Designing a minibinder against a beta helix protein

The target is a right handed beta helix domain-containing protein from an Acidobacteriota bacterium.

Target sequence: MQGSNNSLRWNETTGNGYAVPNDDFGIGILSGDNNLVEENTAYGNTNGIIIFPPATNTRVRGNVVVGNPPIQQSTGVPGTAGVDIWDQSAPGATSFDKNICVTGVNAPCPNLAPSQVPRKPGL

Starting binder sequence: MVVIEREEEDYLILRAPSGRRFYAYIIKKRNEKGEPVFFYLITDLETDEQYFHKVHAETEEEANRDALEYVLSLD

Nothing here was measured in the laboratory; the structures and the effects on binding are all computational predictions.

Round 1. In the binder, F39 rests on target T41 and D48 on target S74, while Q50 touches target Q72 and P114 and forms a backbone hydrogen bond with P70. Suppose F39K/D48G/Q50R were introduced. What would happen to binding? Prediction: It would probably weaken greatly. No reliable bound structure emerges. Losing an aromatic contact and adding positive charge may both cost something, but the substitutions cannot be judged separately.

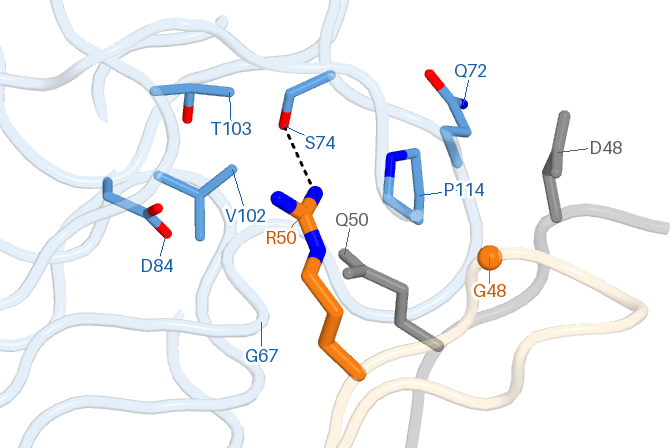
Binder Q50R and D48G near target Q72, S74 and P114, with old side chains gray, new ones orange and target residues blue. The close-ups each come from a single predicted structure, whose polar contacts are dashed; a bond that most other predictions lack is treated as absent in the text.

Round 2. Binder Y23, on strand 3, lies against target P118, and D48, on strand 5, against target S74. Say we engineered in Y23F/D48G. Gain, loss, or no real change in binding? Prediction: A large loss. The binder's placement becomes uncertain. The missing tyrosine hydroxyl, glycine's flexibility within a strand, or their combination could be responsible.

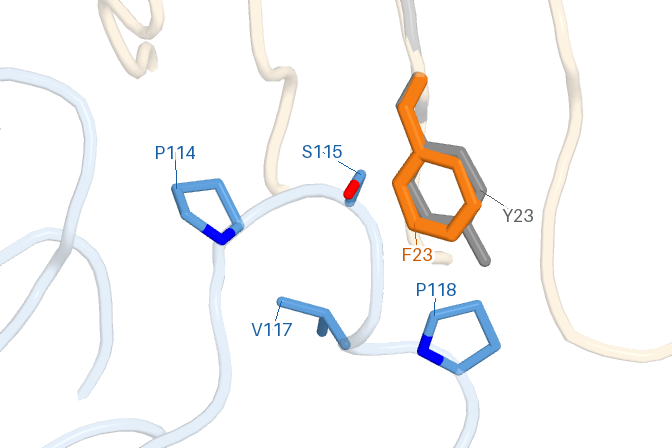
Binder Y23F, overlaid on the earlier pose, near target P114, V117 and P118.

Round 3. Binder N31 grazes target W10, D48 meets target S74, and F52 covers target T41, Y43 and V66. Does N31M/D48H/F52W weaken the interaction? Prediction: Yes, severely. The new contacts cannot be assigned. Tryptophan may be too bulky for the phenylalanine's place on the target's strands, though the other substitutions could also contribute.

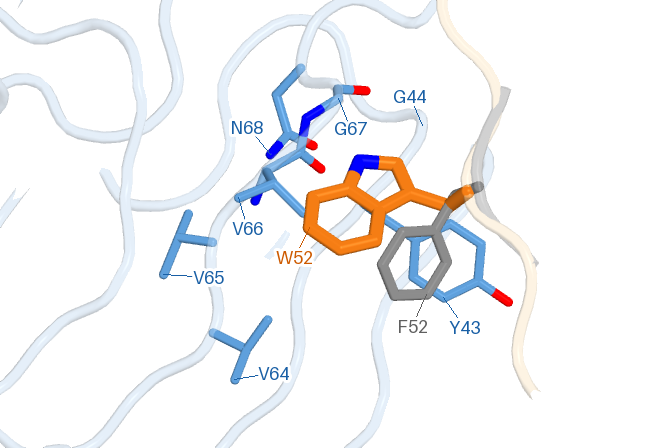
Binder F52W, overlaid on the earlier pose, near target Y43, V64 and V66.

Round 4. On binder strand 3, Y25 contacts target V117 and P118, and N31 brushes target W10. Binder K29 forms a salt bridge with target E39, hydrogen bonds to the G62 backbone and leans on V64. Would Y25F/K29L/N31W compromise the binder's hold? Prediction: Yes, it likely would. No clear binding arrangement appears. Leucine cannot make the lysine's polar contacts, which is one plausible cause.

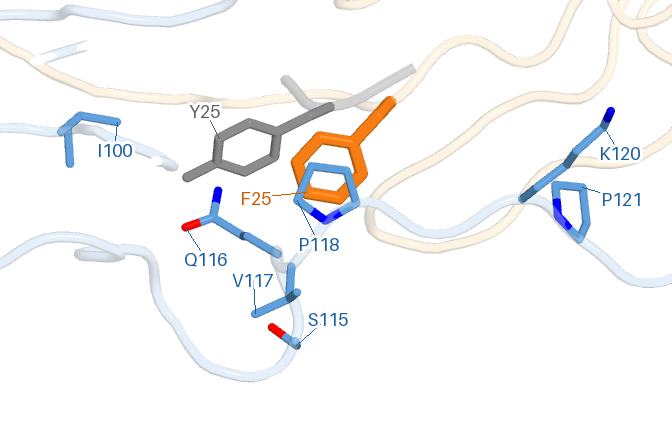
Binder Y25F near target I100, V117 and P118.

Round 5. Binder Y25 sits against target V117 and P118, D48 touches target S74, and E49 has no lasting contact. Does the Y25N/D48G/E49Q variant hold on more tightly? Prediction: Seemingly yes, and it replaces the starting design as the parent sequence. The binder repositions, bringing N25 to target L112, Q49 to target I71 and G48 just within reach of target P70. Binder T43 and Q50 leave target P114. The new loop contacts may outweigh those lost, although no substitution can be credited alone. D48G, present in two losing rounds, is evidently tolerated in this combination.

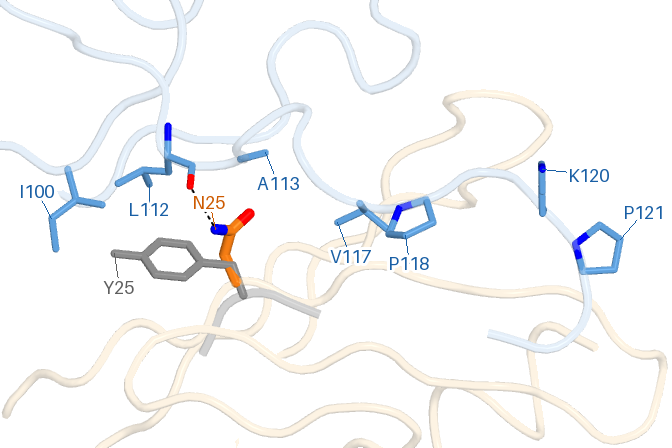
Binder Y25N near target L112, V117 and P118.

Round 6. Binder N31 skims target W10, while Q50 lies against target P70, their backbones hydrogen bonded. Suppose N31Q/Q50M were introduced. How would binding respond? Prediction: It would probably fall sharply. The complex is too uncertain to interpret. Methionine retains the backbone groups needed for that bond, so any harm at position 50 may come from losing the glutamine's shape or polarity.

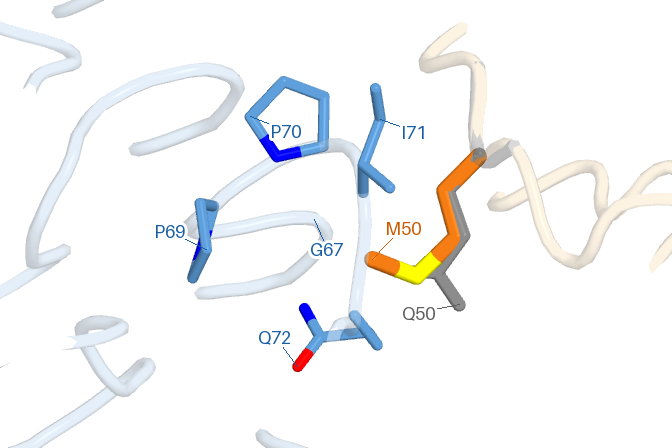
Binder Q50M, overlaid on the earlier pose, near target P69, P70 and I71.

Round 7. Binder K54, on strand 5, forms a salt bridge with target E12. Say we made K54R alone. Gain, loss, or no real change? Prediction: A large loss. The variant finds no dependable position on the target. Since the positive charge is preserved, the likely difficulty is arginine's longer reach or broader tip.

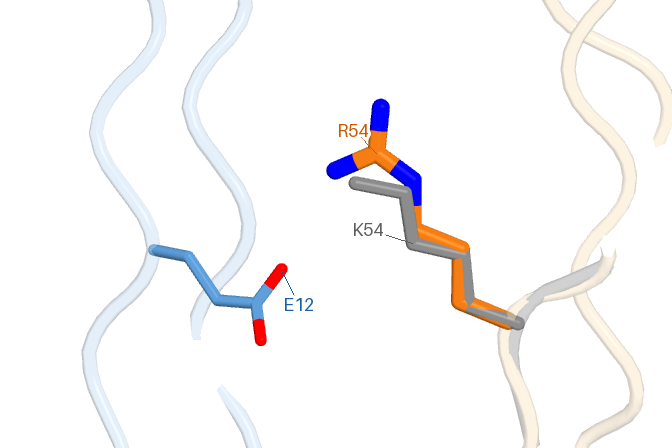
Binder K54R, overlaid on the earlier pose, beside target E12.

Round 8. Binder K29 engages target E39, G62 and V64, and L41, on strand 4, rests on target V66. Does K29V/L41Y weaken the interaction? Prediction: Yes, greatly. No trustworthy complex results. Valine cannot supply the salt bridge, and tyrosine may crowd a hydrophobic spot that suits leucine; either could explain the loss.

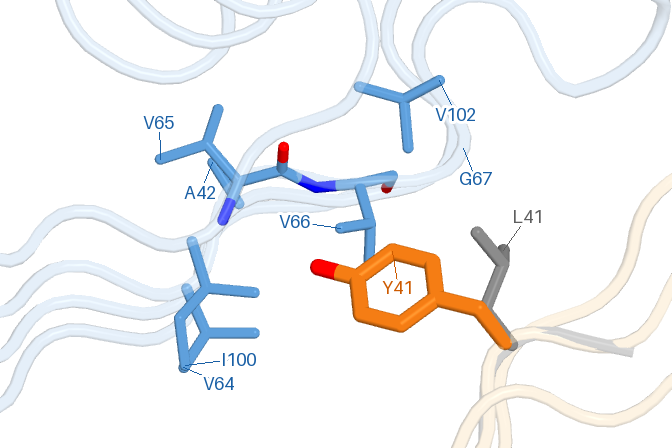
Binder L41Y, overlaid on the earlier pose, near target V64, V66 and V102.

Round 9. Binder K29 pairs with target E39, while the binder's loop residues E32 and L45 touch target W10 and V117, respectively. Would K29H/E32W/L45F compromise the hold? Prediction: Yes, probably badly. How the variant would sit is unclear. Histidine, shorter and mostly neutral, is probably a poor partner for the glutamate, and the larger loop residues may add crowding.

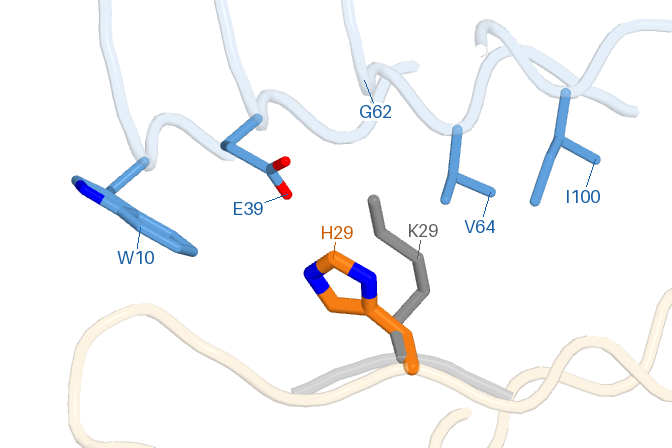
Binder K29H, overlaid on the earlier pose, near target E39, G62 and V64.

Round 10. Binder Y23 now contacts target P114 and V117, Q50 adjoins target P70, and E5 has no regular partner on the target. Does the E5A/Y23L/Q50L variant hold on more tightly? Prediction: Seemingly not; its grip loosens drastically. Its contacts remain unresolved. Leucine may be a poor replacement for a flat ring against proline, or for the polar glutamine.

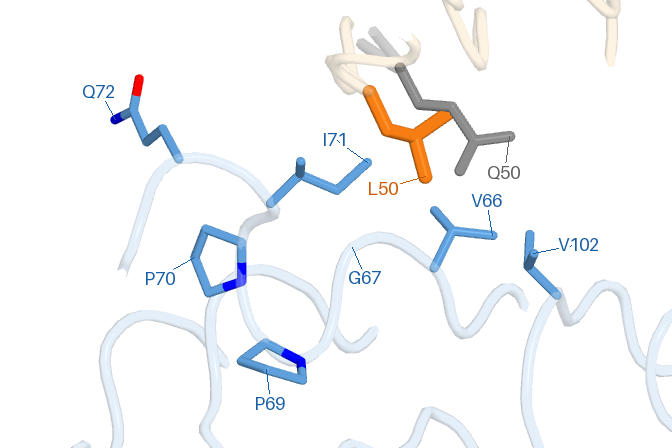
Binder Q50L near target P69, P70 and Q72.

Round 11. Binder N25 touches target L112, and Q50 meets target P70. Suppose N25F/Q50M were introduced. What would happen to binding? Prediction: It would probably weaken. No convincing bound arrangement is found. Both substitutions trade an amide for a hydrophobic group, suggesting that a nonpolar neighbor on the target does not guarantee a benefit from a greasier side chain.

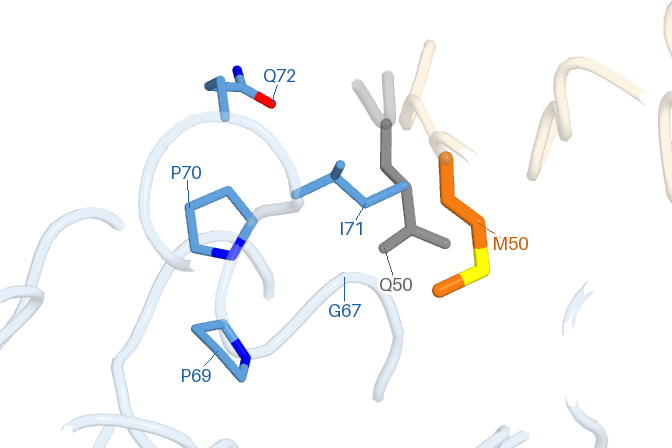
Binder Q50M near target P70, I71 and Q72.

Round 12. Binder R21, on strand 3, lies against target L123, and E32 against target W10. Say we engineered in R21F/E32M. Gain, loss, or no real change? Prediction: Loss. The binder cannot be placed with assurance. Both substitutions remove a charge, but neither old residue has a salt bridge to the target, so the contacts offer no clear explanation.

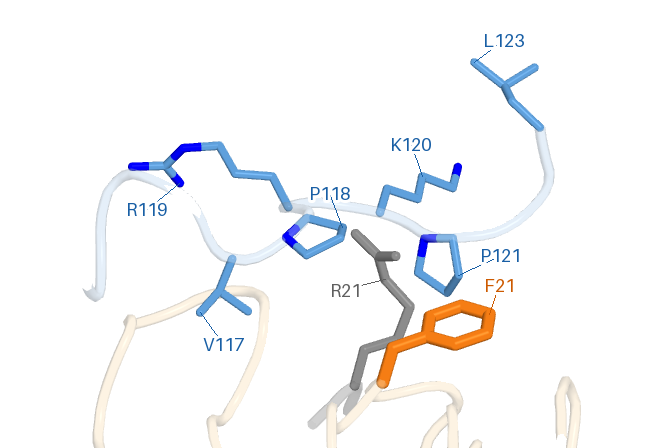
Binder R21F near target P118, P121 and L123.

Round 13. Binder E5, on strand 1, makes no persistent target contact, while E32 rests on target W10. Does E5I/E32W weaken the interaction? Prediction: Yes, by a wide margin. There is no reliable structure to show the tryptophans stacking. Every variant so far that replaces E32 loses, hinting that glutamate suits this loop, though it is never changed alone.

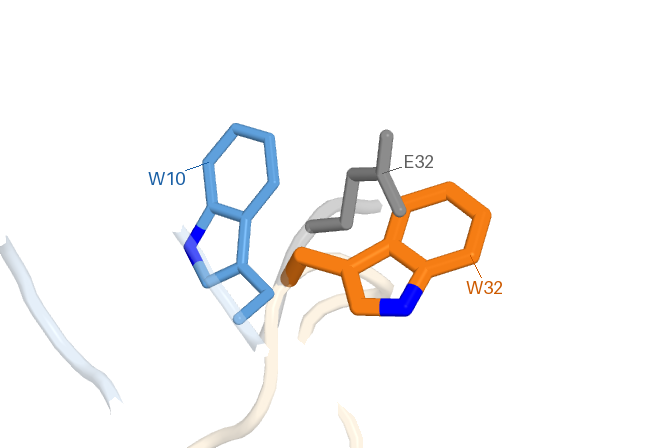
Binder E32W beside target W10.

Round 14. Binder E7, on strand 1, has no stable contact with the target, and N31 only brushes target W10. Would E7Q/N31G compromise the hold? Prediction: Unlikely; the hold would probably tighten, and this variant becomes the parent sequence. Binder Q7 gains no lasting contact, and G31 still just grazes target W10. The binder shifts, and its Y23 parts from target V117. These contacts do not explain the gain, though glycine might ease the backbone into the adjoining loop.

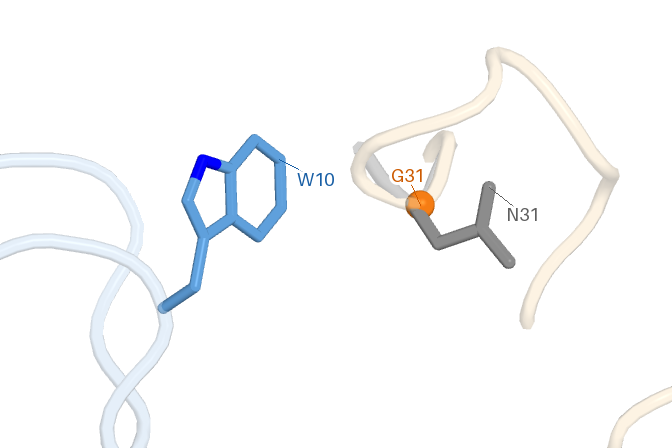
Binder N31G beside target W10, with the old binder overlaid on the new pose.

Round 15. In this parent sequence, binder K54 still pairs with target E12. Does the K54R variant hold on more tightly here? Prediction: Seemingly not; its grip loosens greatly. Binder R54 does form the salt bridge with target E12, but the binder moves. Together with round 7, this suggests that the geometry of the pair matters as well as its charges.

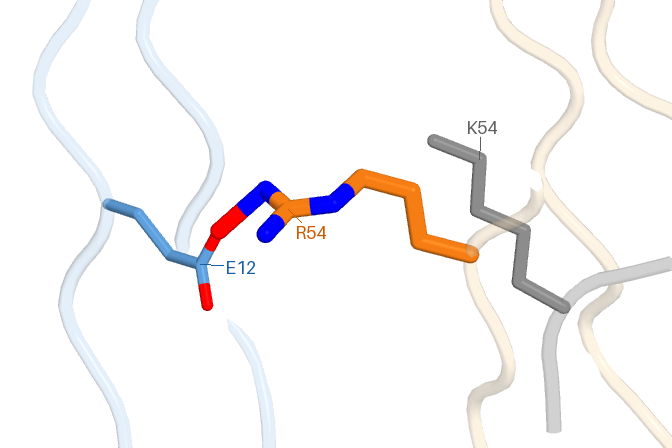
Binder K54R beside target E12.

Round 16. Binder F39, on strand 4, now lies against target T41 and V64. Suppose F39M were introduced. What would happen to binding? Prediction: It would likely improve greatly, and the substitution joins the parent sequence. The binder resettles, with M39 touching target V64 but no longer T41. A slimmer, flexible hydrophobic side chain may let the surrounding surfaces fit better than a rigid ring allows.

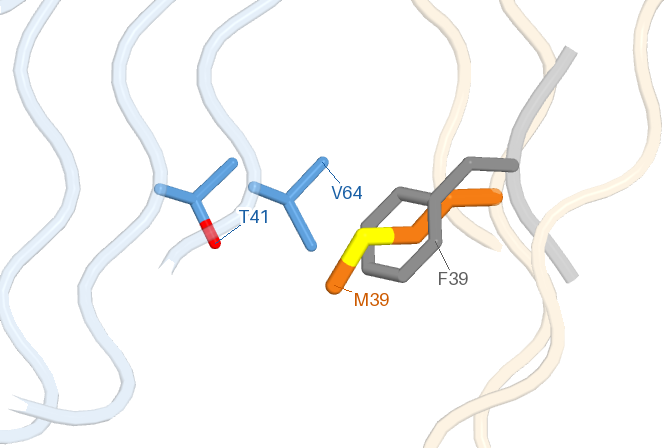
Binder F39M near target T41 and V64.

Round 17. Binder K29 retains its salt bridge to target E39, its hydrogen bond to the G62 backbone and its contact with V64. Say we made K29Y. Gain, loss, or no real change? Prediction: A large loss. No well-defined complex remains. This round isolates position 29, and the losing variants with leucine, valine and histidine there are consistent with a need for a long, positively charged side chain.

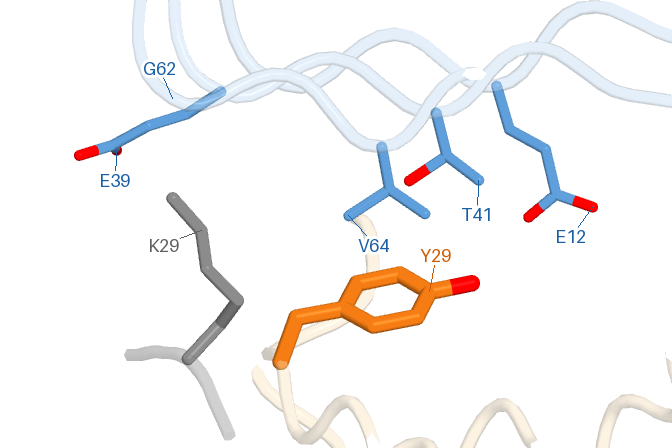
Binder K29Y near target E39, G62 and V64.

Round 18. Binder Y23 rests on target P114 and P118, and M39 on target V64. Does Y23L/M39Q weaken the interaction? Prediction: Yes, severely. The new contacts are uncertain. Leucine gives up a ring that suits proline, and glutamine, though close to methionine in size, would put a polar group beside valine. Either may be responsible.

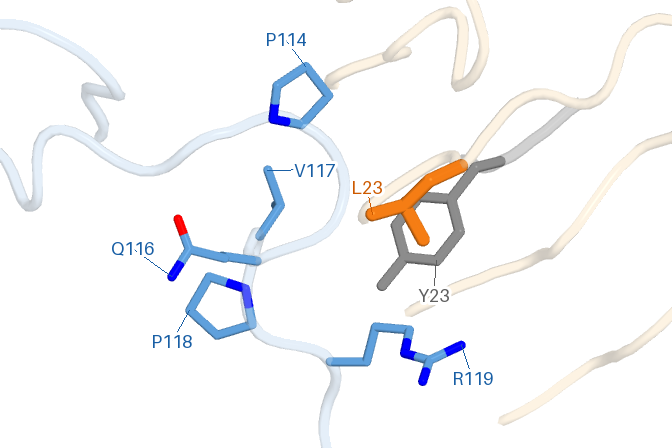
Binder Y23L near target P114, V117 and P118.

The best design overall comes from round 16. It carries E7Q/Y25N/N31G/F39M/D48G/E49Q and is predicted to bind far better than the starting design, through a confidently modelled interface.

Final binder sequence: MVVIERQEEDYLILRAPSGRRFYANIIKKRGEKGEPVFMYLITDLETGQQYFHKVHAETEEEANRDALEYVLSLD

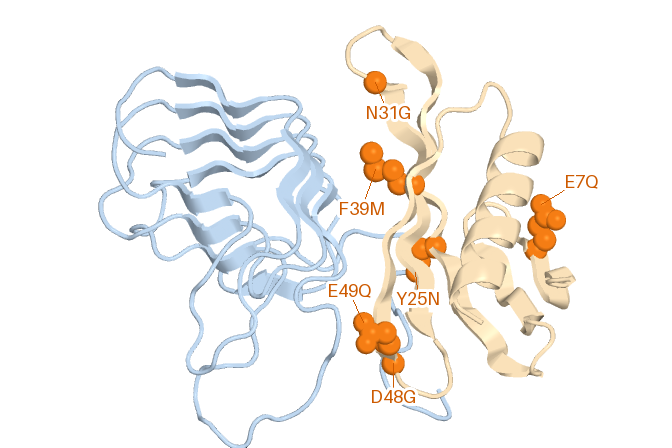
The whole final complex, with the target pale blue, the binder pale orange and the side chains that differ from the start as orange spheres.

The predictions favor a binder whose strands present a hydrophobic center of modest bulk. Binder I27 meets target V64, I100 and L112, M39 meets target V64, L41 meets target V66, and F52 covers target T41, Y43 and V66. Flexible methionine at binder position 39 gives the only gain traceable to a single substitution. Beside this center, the predictions strongly favor lysine at binder position 29, for target E39 and the G62 backbone, and at position 54, for target E12.

Along the target's loops the evidence is softer, because it comes from combined substitutions. The favored binder has aromatic Y23 against target P114 and P118, and E32 against target W10. It also uses amides: N25 touches target L112 and hydrogen bonds to the P114 backbone, Q49 meets target I71, and Q50 pairs backbone to backbone with target P70.

The predictions argue against replacing either lysine, even with arginine at position 54. More tentatively, they disfavor larger aromatics at binder positions 41 and 52, polar or charged residues at 39, leucine at 23, and hydrophobic replacements at 32 and 50.